Client: What is the target, and where does the binder sit?

Consultant: It is a bacterial protein containing an AAA-type ATPase core domain. The site is a set of largely hydrophobic strands, bordered by helices and charged loops.

Client: The target sequence is: MSSGEAKRTLIARALVHEPRTLLLDEPSNALDIGAQMQLRDTMRKLARSGIGILLVTHHVSEIIPEIERVVLLHEGRILADGRKSSILTAEHLSNLFGVTVRLGQNDGYFHLS

My starting design, a 63-residue minibinder, is: MEKDIFSAIESFVEDEGEKNLAVLYSSESDRKRVRKFFQEISKKSMYNAALVFLDDGELFEFR

Computed backbone of the complex, before any changes:
């Protein structure tokens, strides 16, 4: 069983008891790009079905379009908390990562350059 | 006054008005803080949630 298959199986097991909220810690870590895309599609389907998603990640590109609130965590403190469009800015992310970055978006996803 | 990330997560889990949240961090120490907090709230059995640590195959269910 591949890492992507194992992660999707674990999510399916979590759903057996019909949880209201699914808390995912670094869900795409250690996956190839194809497996990452399949997992994101799974998260999107779950979110659209009404299950709450709490995603924890260090990659802005993992934040699916259905997530509307973003918190930036830096050194144990909330750097920013609010609507995704207000929080995901080049300035905020440069502060978070400690280096100057540029932020782009495509099809509801964000990416750093 | 600094906001506590743990209070923000707990409020999100309790609140039906906000459906989805992303916590974006830059350091492993911050990830460990959030992971430790998830483990602590899983012990309370106060939320209808499932906590999934996909890296190590752990699953915690709340009632």
């Amino acid at each position: 069983m591949s890492s992507g298959e194992a992660k999707r199986t674990l999510i399916a097991r979590a759903l057996v008891h019909e949880p209201r909220t699914l808390l995912l810690d670094e869900p795409s870590n250690a996956l190839d790009i194809g497996a990452q895309m399949q997992l994101r599609d799974t998260m999107r389907k779950l979110a659209r079905s009404g299950i709450g998603i709490l995603l924890v990640t260090h990659h802005v590109s993992e934040i699916i379009p259905e997530i509307e609130r973003v918190v930036l965590l830096h050194e144990g403190r909330i750097l920013a908390d609010g609507r995704k469009s207000s929080i995901l800015t080049a300035e905020h992310l440069s502060n978070l990562f400690g280096v100057t970055v540029r932020l782009g978006q495509n099809d509801g996803y964000f990416h750093l350059s | 006054m600094e906001k506590d990330i743990f209070s923000a997560i707990e409020s999100f889990v309790e609140d039906e008005g906000e459906k989805n949240l992303a916590v974006l961090y830059s350091s492993e120490s911050d990830r460990k803080r959030v992971r430790k907090f998830f483990q602590e709230i899983s012990k309370k059995s106060m939320y209808n949630a499932a906590l999934v640590f996909l890296d190590d195959g752990e699953l915690f269910e709340f009632r």

How should I read the results?

Consultant: All structures and binding changes come from a computer model judging predicted interfaces, not from measurement. Each trial makes substitutions in the binder and is compared with the current lead, initially your starting design.

Client: What does valine 23 to isoleucine do?

Consultant: Predicted affinity is about the same. This first-strand position keeps its backbone hydrogen bonds to target Leu55 and Thr57 and adds packing against Leu54 and Val56, without evident benefit.

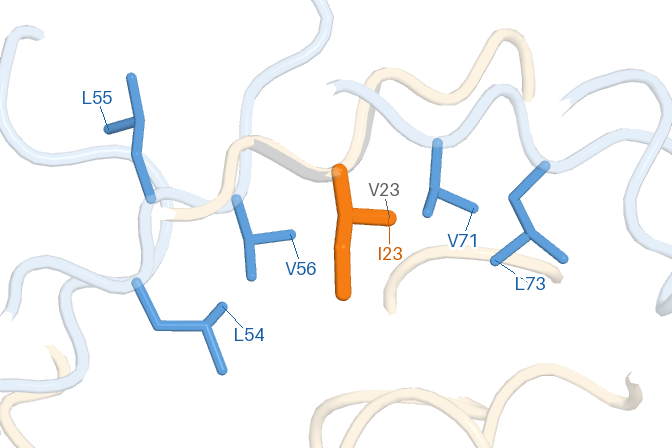
Valine 23 to isoleucine near target Leu54, Val56 and Leu73, with the old side chain gray, the new orange and target residues blue. Only one of the repeated predictions is pictured each time, with dashes for its possible hydrogen bonds; the text follows the consensus of the predictions, so the two can differ.

Client: And arginine 31 to lysine with phenylalanine 53 to methionine?

Consultant: The modelled interface holds level. In the second helix, lysine loses arginine's salt bridge to target Asp25, while methionine only grazes that aspartate. New packing by binder Phe12 and Val13 may compensate.

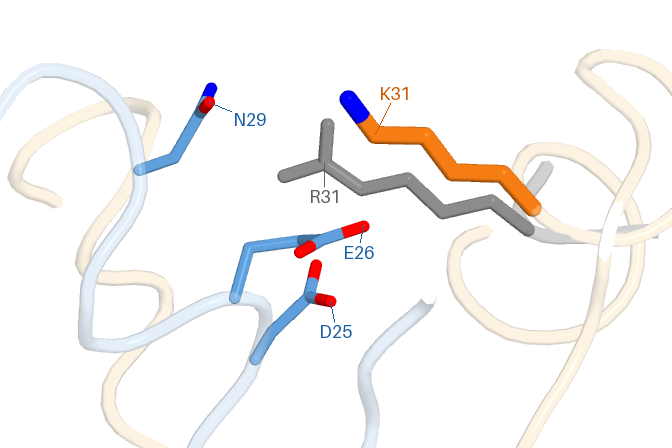
Arginine 31 to lysine near target Asp25 and Glu26.

Client: Leucine 21 to isoleucine with phenylalanine 53 to isoleucine?

Consultant: Predicted affinity hardly moves. Binder Ile21 loses target Val70 but preserves the strand pairing, and Ile53 rests against target Asp25 as the ring did.

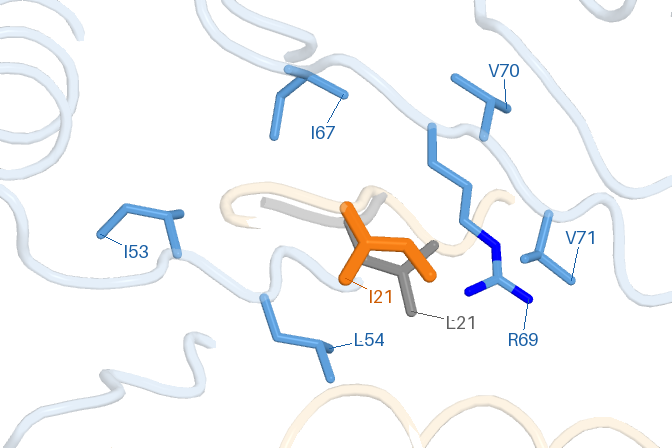
Leucine 21 to isoleucine near target Leu54, Val70 and Val71.

Client: Glutamate 2 to leucine?

Consultant: No real change is predicted. This terminal loop position gives up its salt bridge to target Arg77, which therefore seems dispensable.

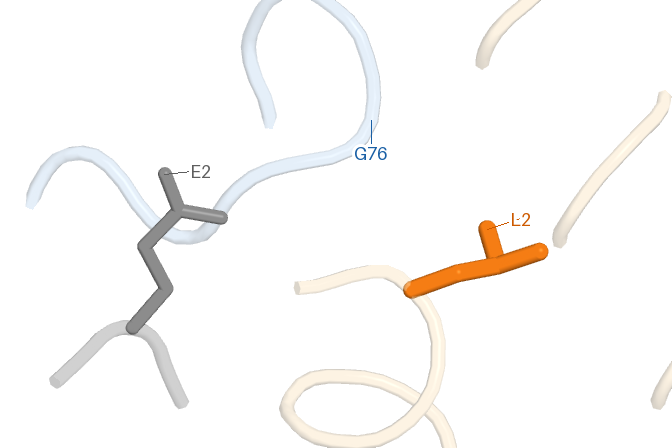
Glutamate 2 to leucine near target Gly76, with the old binder laid onto the new pose.

Client: Glutamate 2 to methionine, leucine 21 to isoleucine and aspartate 30 to lysine?

Consultant: The modelled interface deteriorates. Binder Asp30, in the second helix, hydrogen-bonded to the backbone of target Glu75 and Gly76; lysine merely leans on Glu75. Since earlier substitutions at 2 and 21 were tolerated, I suspect this charge reversal, though it isn't isolated.

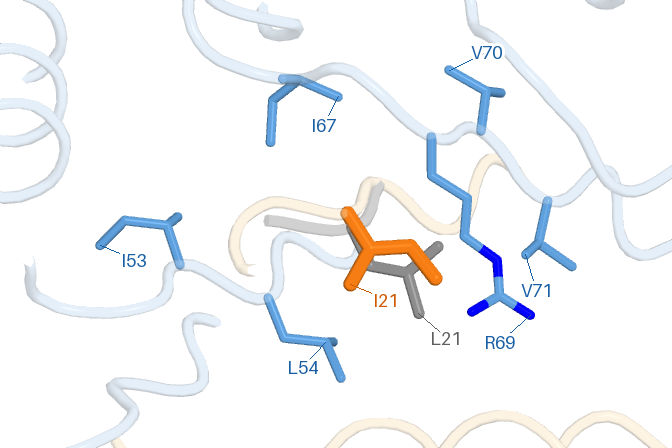
Leucine 21 to isoleucine near target Leu54, Arg69 and Val71.

Client: Glutamate 2 to tyrosine with valine 23 to isoleucine?

Consultant: The pair is expected to bind much like the current lead. Tyrosine replaces the salt bridge to target Arg77 with packing, and isoleucine again reaches target Leu54 and Val56.

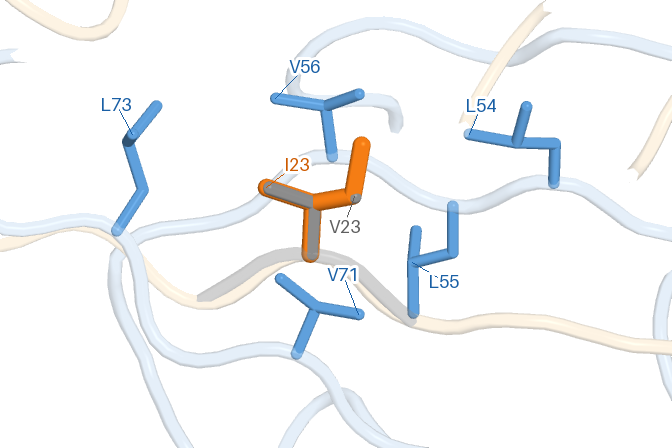
Valine 23 to isoleucine beside target Leu54 and Val56.

Client: Phenylalanine 38 to isoleucine?

Consultant: Predicted affinity stays similar. From the second helix, the ring touched target Leu23, Leu54 and Val56. Isoleucine reaches only Leu23, so the ring appears unnecessary.

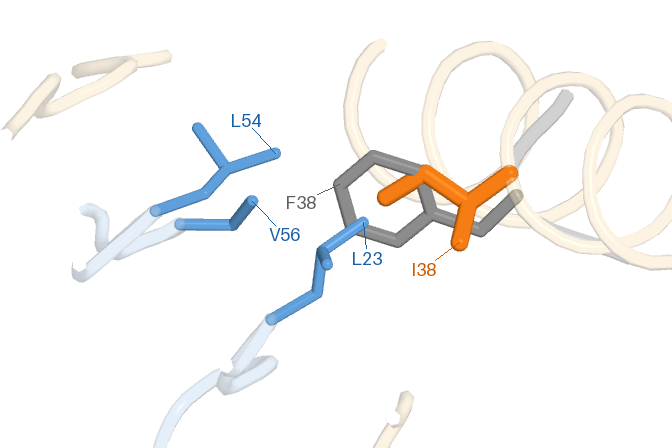
Phenylalanine 38 to isoleucine near target Leu23, Leu54 and Val56.

Client: Glutamate 2 to serine, asparagine 48 to proline and alanine 50 to serine?

Consultant: The modelled interface is comparable. Binder positions 2 and 48 lose steady contact, and Ser50, in the second strand, loses target Ala14 and Leu23. The contacts don't explain why this costs so little.

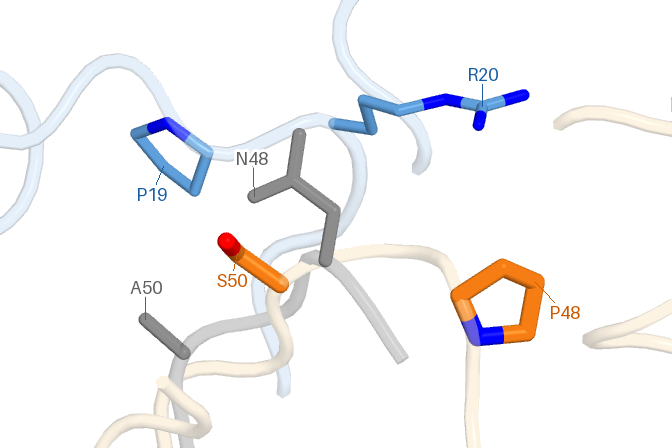
Alanine 50 to serine and asparagine 48 to proline near target Pro19 and Arg20, with the old binder laid onto the new pose.

Client: Leucine 59 to valine?

Consultant: It makes little difference to predicted affinity. This third-strand residue trades target Arg13 for Leu10 and keeps Ala14, so either hydrophobic side chain seems to suit that helix.

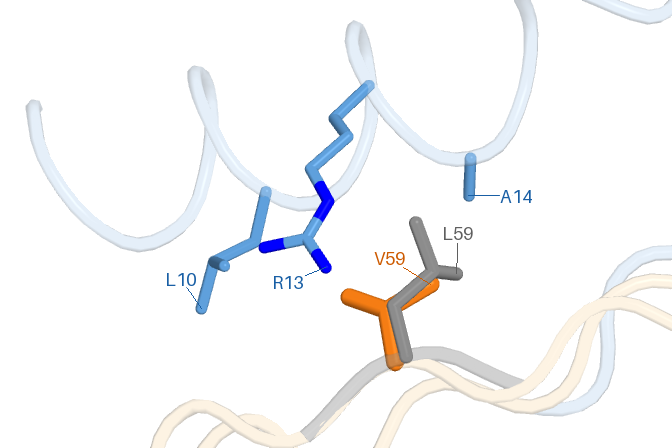
Leucine 59 to valine near target Leu10, Arg13 and Ala14.

Client: Leucine 24 to serine, tyrosine 25 to glutamate and phenylalanine 38 to methionine?

Consultant: The modelled interface deteriorates sharply, and the binder can't be placed reliably. Its first-strand Leu24 nestled among target Val60, Leu72 and Leu96, while Tyr25 hydrogen-bonded to target Glu26 and His58. Serine would underfill that pocket and glutamate could repel Glu26, but the blame can't be divided.

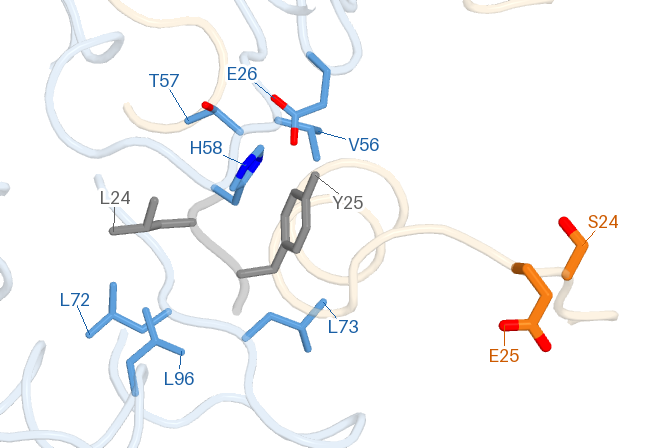
Leucine 24 to serine and tyrosine 25 to glutamate, laid onto the earlier pose near target Glu26, His58, Leu72 and Leu96.

Client: What about phenylalanine 38 to methionine alone?

Consultant: Predicted affinity is much higher, and this becomes the current lead. Methionine keeps target Leu23, Leu54 and Val56 and adds Asp25, while binder Ser26 gains a backbone hydrogen bond to target Leu73. A long, flexible chain may fit here better than a rigid ring or a shorter, branched isoleucine. It also points suspicion at positions 24 and 25 in the previous trial.

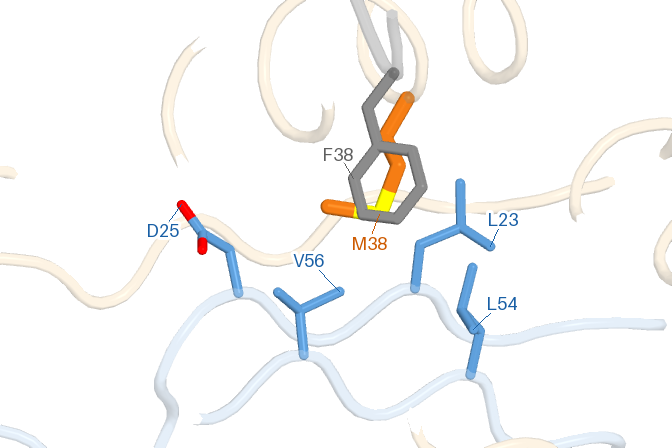
Phenylalanine 38 to methionine near target Leu23, Asp25, Leu54 and Val56.

Client: Aspartate 4 to arginine, glutamate 16 to glycine and lysine 19 to isoleucine?

Consultant: The modelled interface is essentially unchanged. Binder loop positions 4 and 16 only brush the target, before and after. Position 19 exchanges a backbone hydrogen bond to target Ile53 for packing on Glu68.

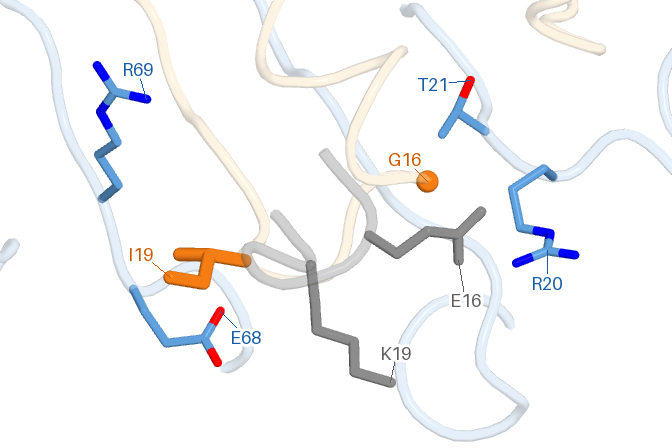
Lysine 19 to isoleucine and glutamate 16 to glycine near target Arg20 and Glu68.

Client: Lysine 19 to isoleucine, valine 23 to isoleucine and leucine 54 to phenylalanine?

Consultant: This is expected to be a stronger binder, and all three substitutions carry forward. Binder Ile19 meets target Glu68, and Ile23 adds target Leu54. The binder's new loop phenylalanine keeps target Lys7 and Leu10 but loses Pro27. Better hydrophobic fit is plausible, but no single substitution can take the credit.

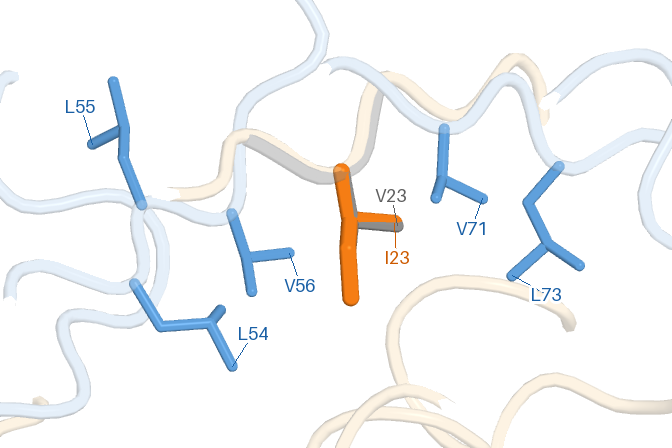
Valine 23 to isoleucine among target Leu54, Val56 and Leu73.

Client: Phenylalanine 12 to tyrosine with leucine 24 to valine?

Consultant: Predicted affinity is far lower. In the first helix, Phe12 covered target Thr21, Leu23 and Gly52 through Leu54; tyrosine touches Arg69 instead, perhaps because its hydroxyl resists burial. Binder Val24 keeps the strand pairing but loses target Thr57 through Val60. Either loss could be responsible.

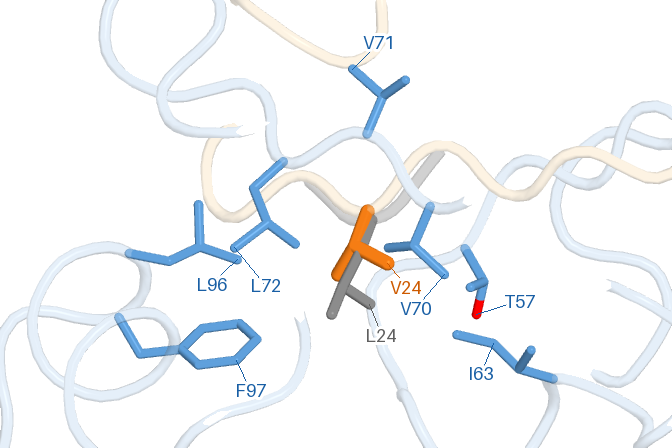
Leucine 24 to valine near target Thr57, Leu72 and Leu96.

Client: Asparagine 48 to proline with valine 52 to isoleucine?

Consultant: The modelled interface improves, giving a new current lead. Proline sheds some contacts but retains backbone bonding with target Arg20 and Thr21. On the second strand, isoleucine extends beyond target Leu24 to Leu10 and Ile11. Filling that hydrophobic space probably helps, though proline may also contribute by stiffening its loop.

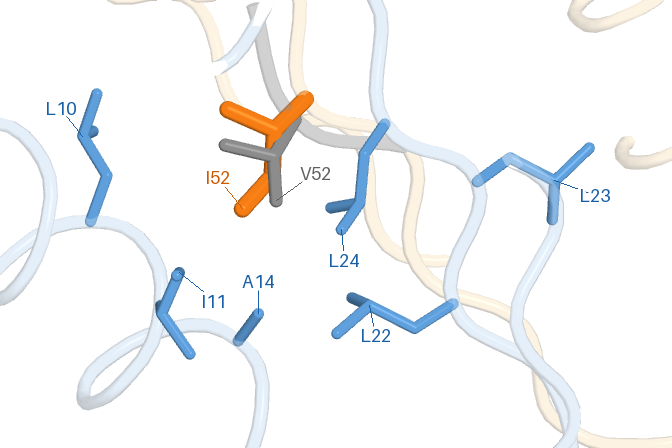
Valine 52 to isoleucine near target Leu10, Ile11 and Leu24.

Client: Asparagine 20 to leucine with tyrosine 25 to arginine?

Consultant: A much weaker binder is expected. Binder Asn20, just before the first strand, hydrogen-bonded to the backbone of target Ile53 and Glu66, which leucine's side chain cannot do. Arginine forms a salt bridge with target Glu26 but loses tyrosine's hydrogen bond to His58 and its packing on Val56. The new charge pair apparently can't cover the combined losses.

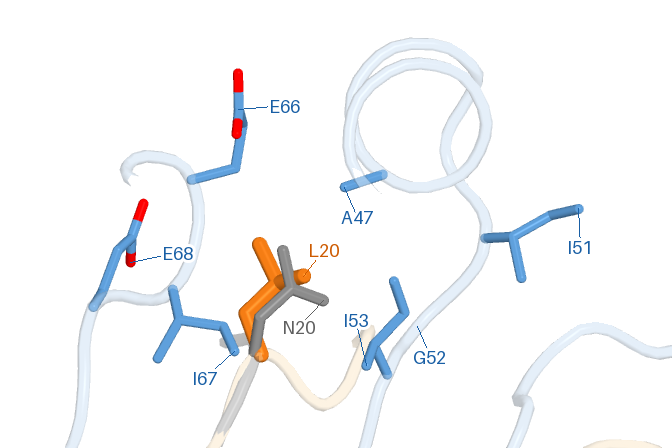
Asparagine 20 to leucine near target Ile53, Glu66 and Ile67.

Client: Arginine 31 to lysine by itself?

Consultant: Predicted affinity is lower. The salt bridge to target Asp25 and packing on Glu26 fade to glancing contact, and binder Ser26 loses its hydrogen bonds to target Leu73 and His74. Arginine's broader charged group may reach the aspartate better. The same substitution was tolerated earlier alongside methionine 53, so context seems to matter.

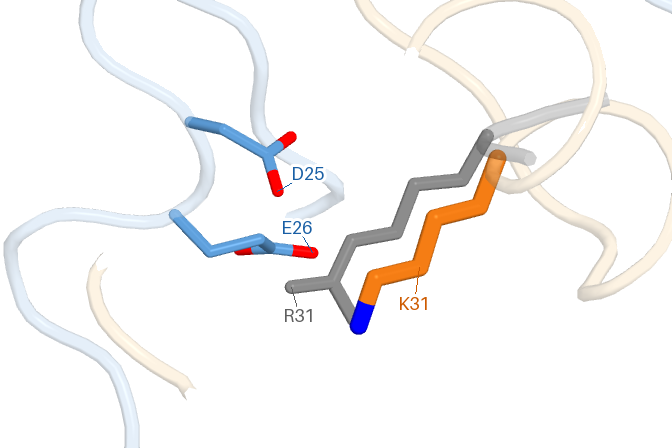
Arginine 31 to lysine facing target Asp25 and Glu26.

Client: Isoleucine 23 to valine, leucine 24 to aspartate and serine 26 to tryptophan?

Consultant: The modelled interface deteriorates severely, with no dependable arrangement of the complex. Valine 23 served in earlier leads, so the other two are likelier causes. Aspartate would bury a charge near target Leu72, Leu96 and Phe97, and tryptophan could crowd target His74, where serine hydrogen-bonded.

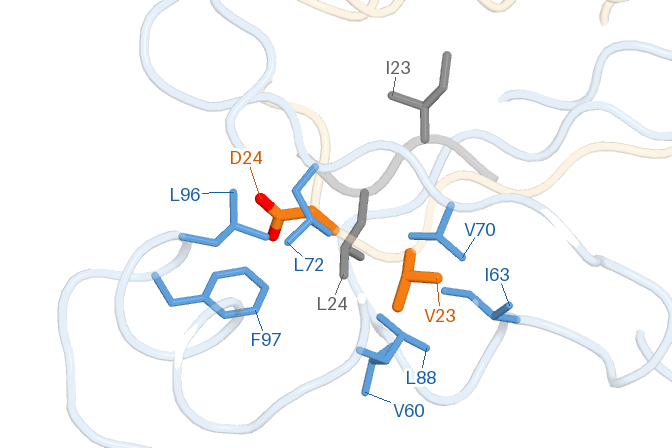
Leucine 24 to aspartate and isoleucine 23 to valine, laid onto the earlier pose near target Val60, Leu72, Leu96 and Phe97.

Client: Which design is best overall?

Consultant: The one with Ile19, Ile23, Met38, Pro48, Ile52 and Phe54. It has a confidently modelled interface and is expected to be a much stronger binder than the start.

Its sequence is: MEKDIFSAIESFVEDEGEINLAILYSSESDRKRVRKFMQEISKKSMYPAALIFFDDGELFEFR

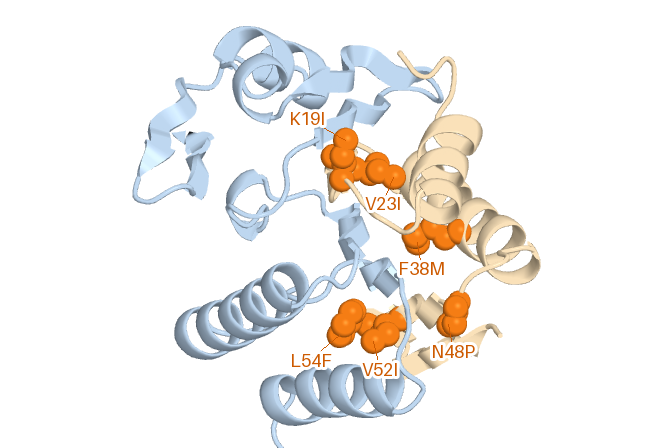
The final complex, with the target pale blue, the binder pale orange and side chains that differ from the start as orange spheres.

Client: So what does this target want from a binder?

Consultant: The predictions favor backbone pairing by binder residues 21 to 25 and 50 to 52, backed by well-fitted hydrophobic side chains. That means Leu24 in the pocket around target Leu72 and Leu96, flexible Met38 over target Leu23 and Val56, Phe12 against target Leu54, and probably Ile52 by target Leu10 and Ile11.

They also favor keeping specific polar partners: binder Asn20 and Asp30 for the target's backbone, Tyr25 for its Glu26 and His58, and Arg31 for its Asp25. Binder positions 2, 53 and 59 look permissive.

Avoid smaller or charged residues at 24, charged ones at 25, and lysine at 30 or 31. Be wary of tyrosine at 12, leucine at 20 and bulk at 26. Apart from position 31, these warnings rest on combined substitutions, so each is less certain individually.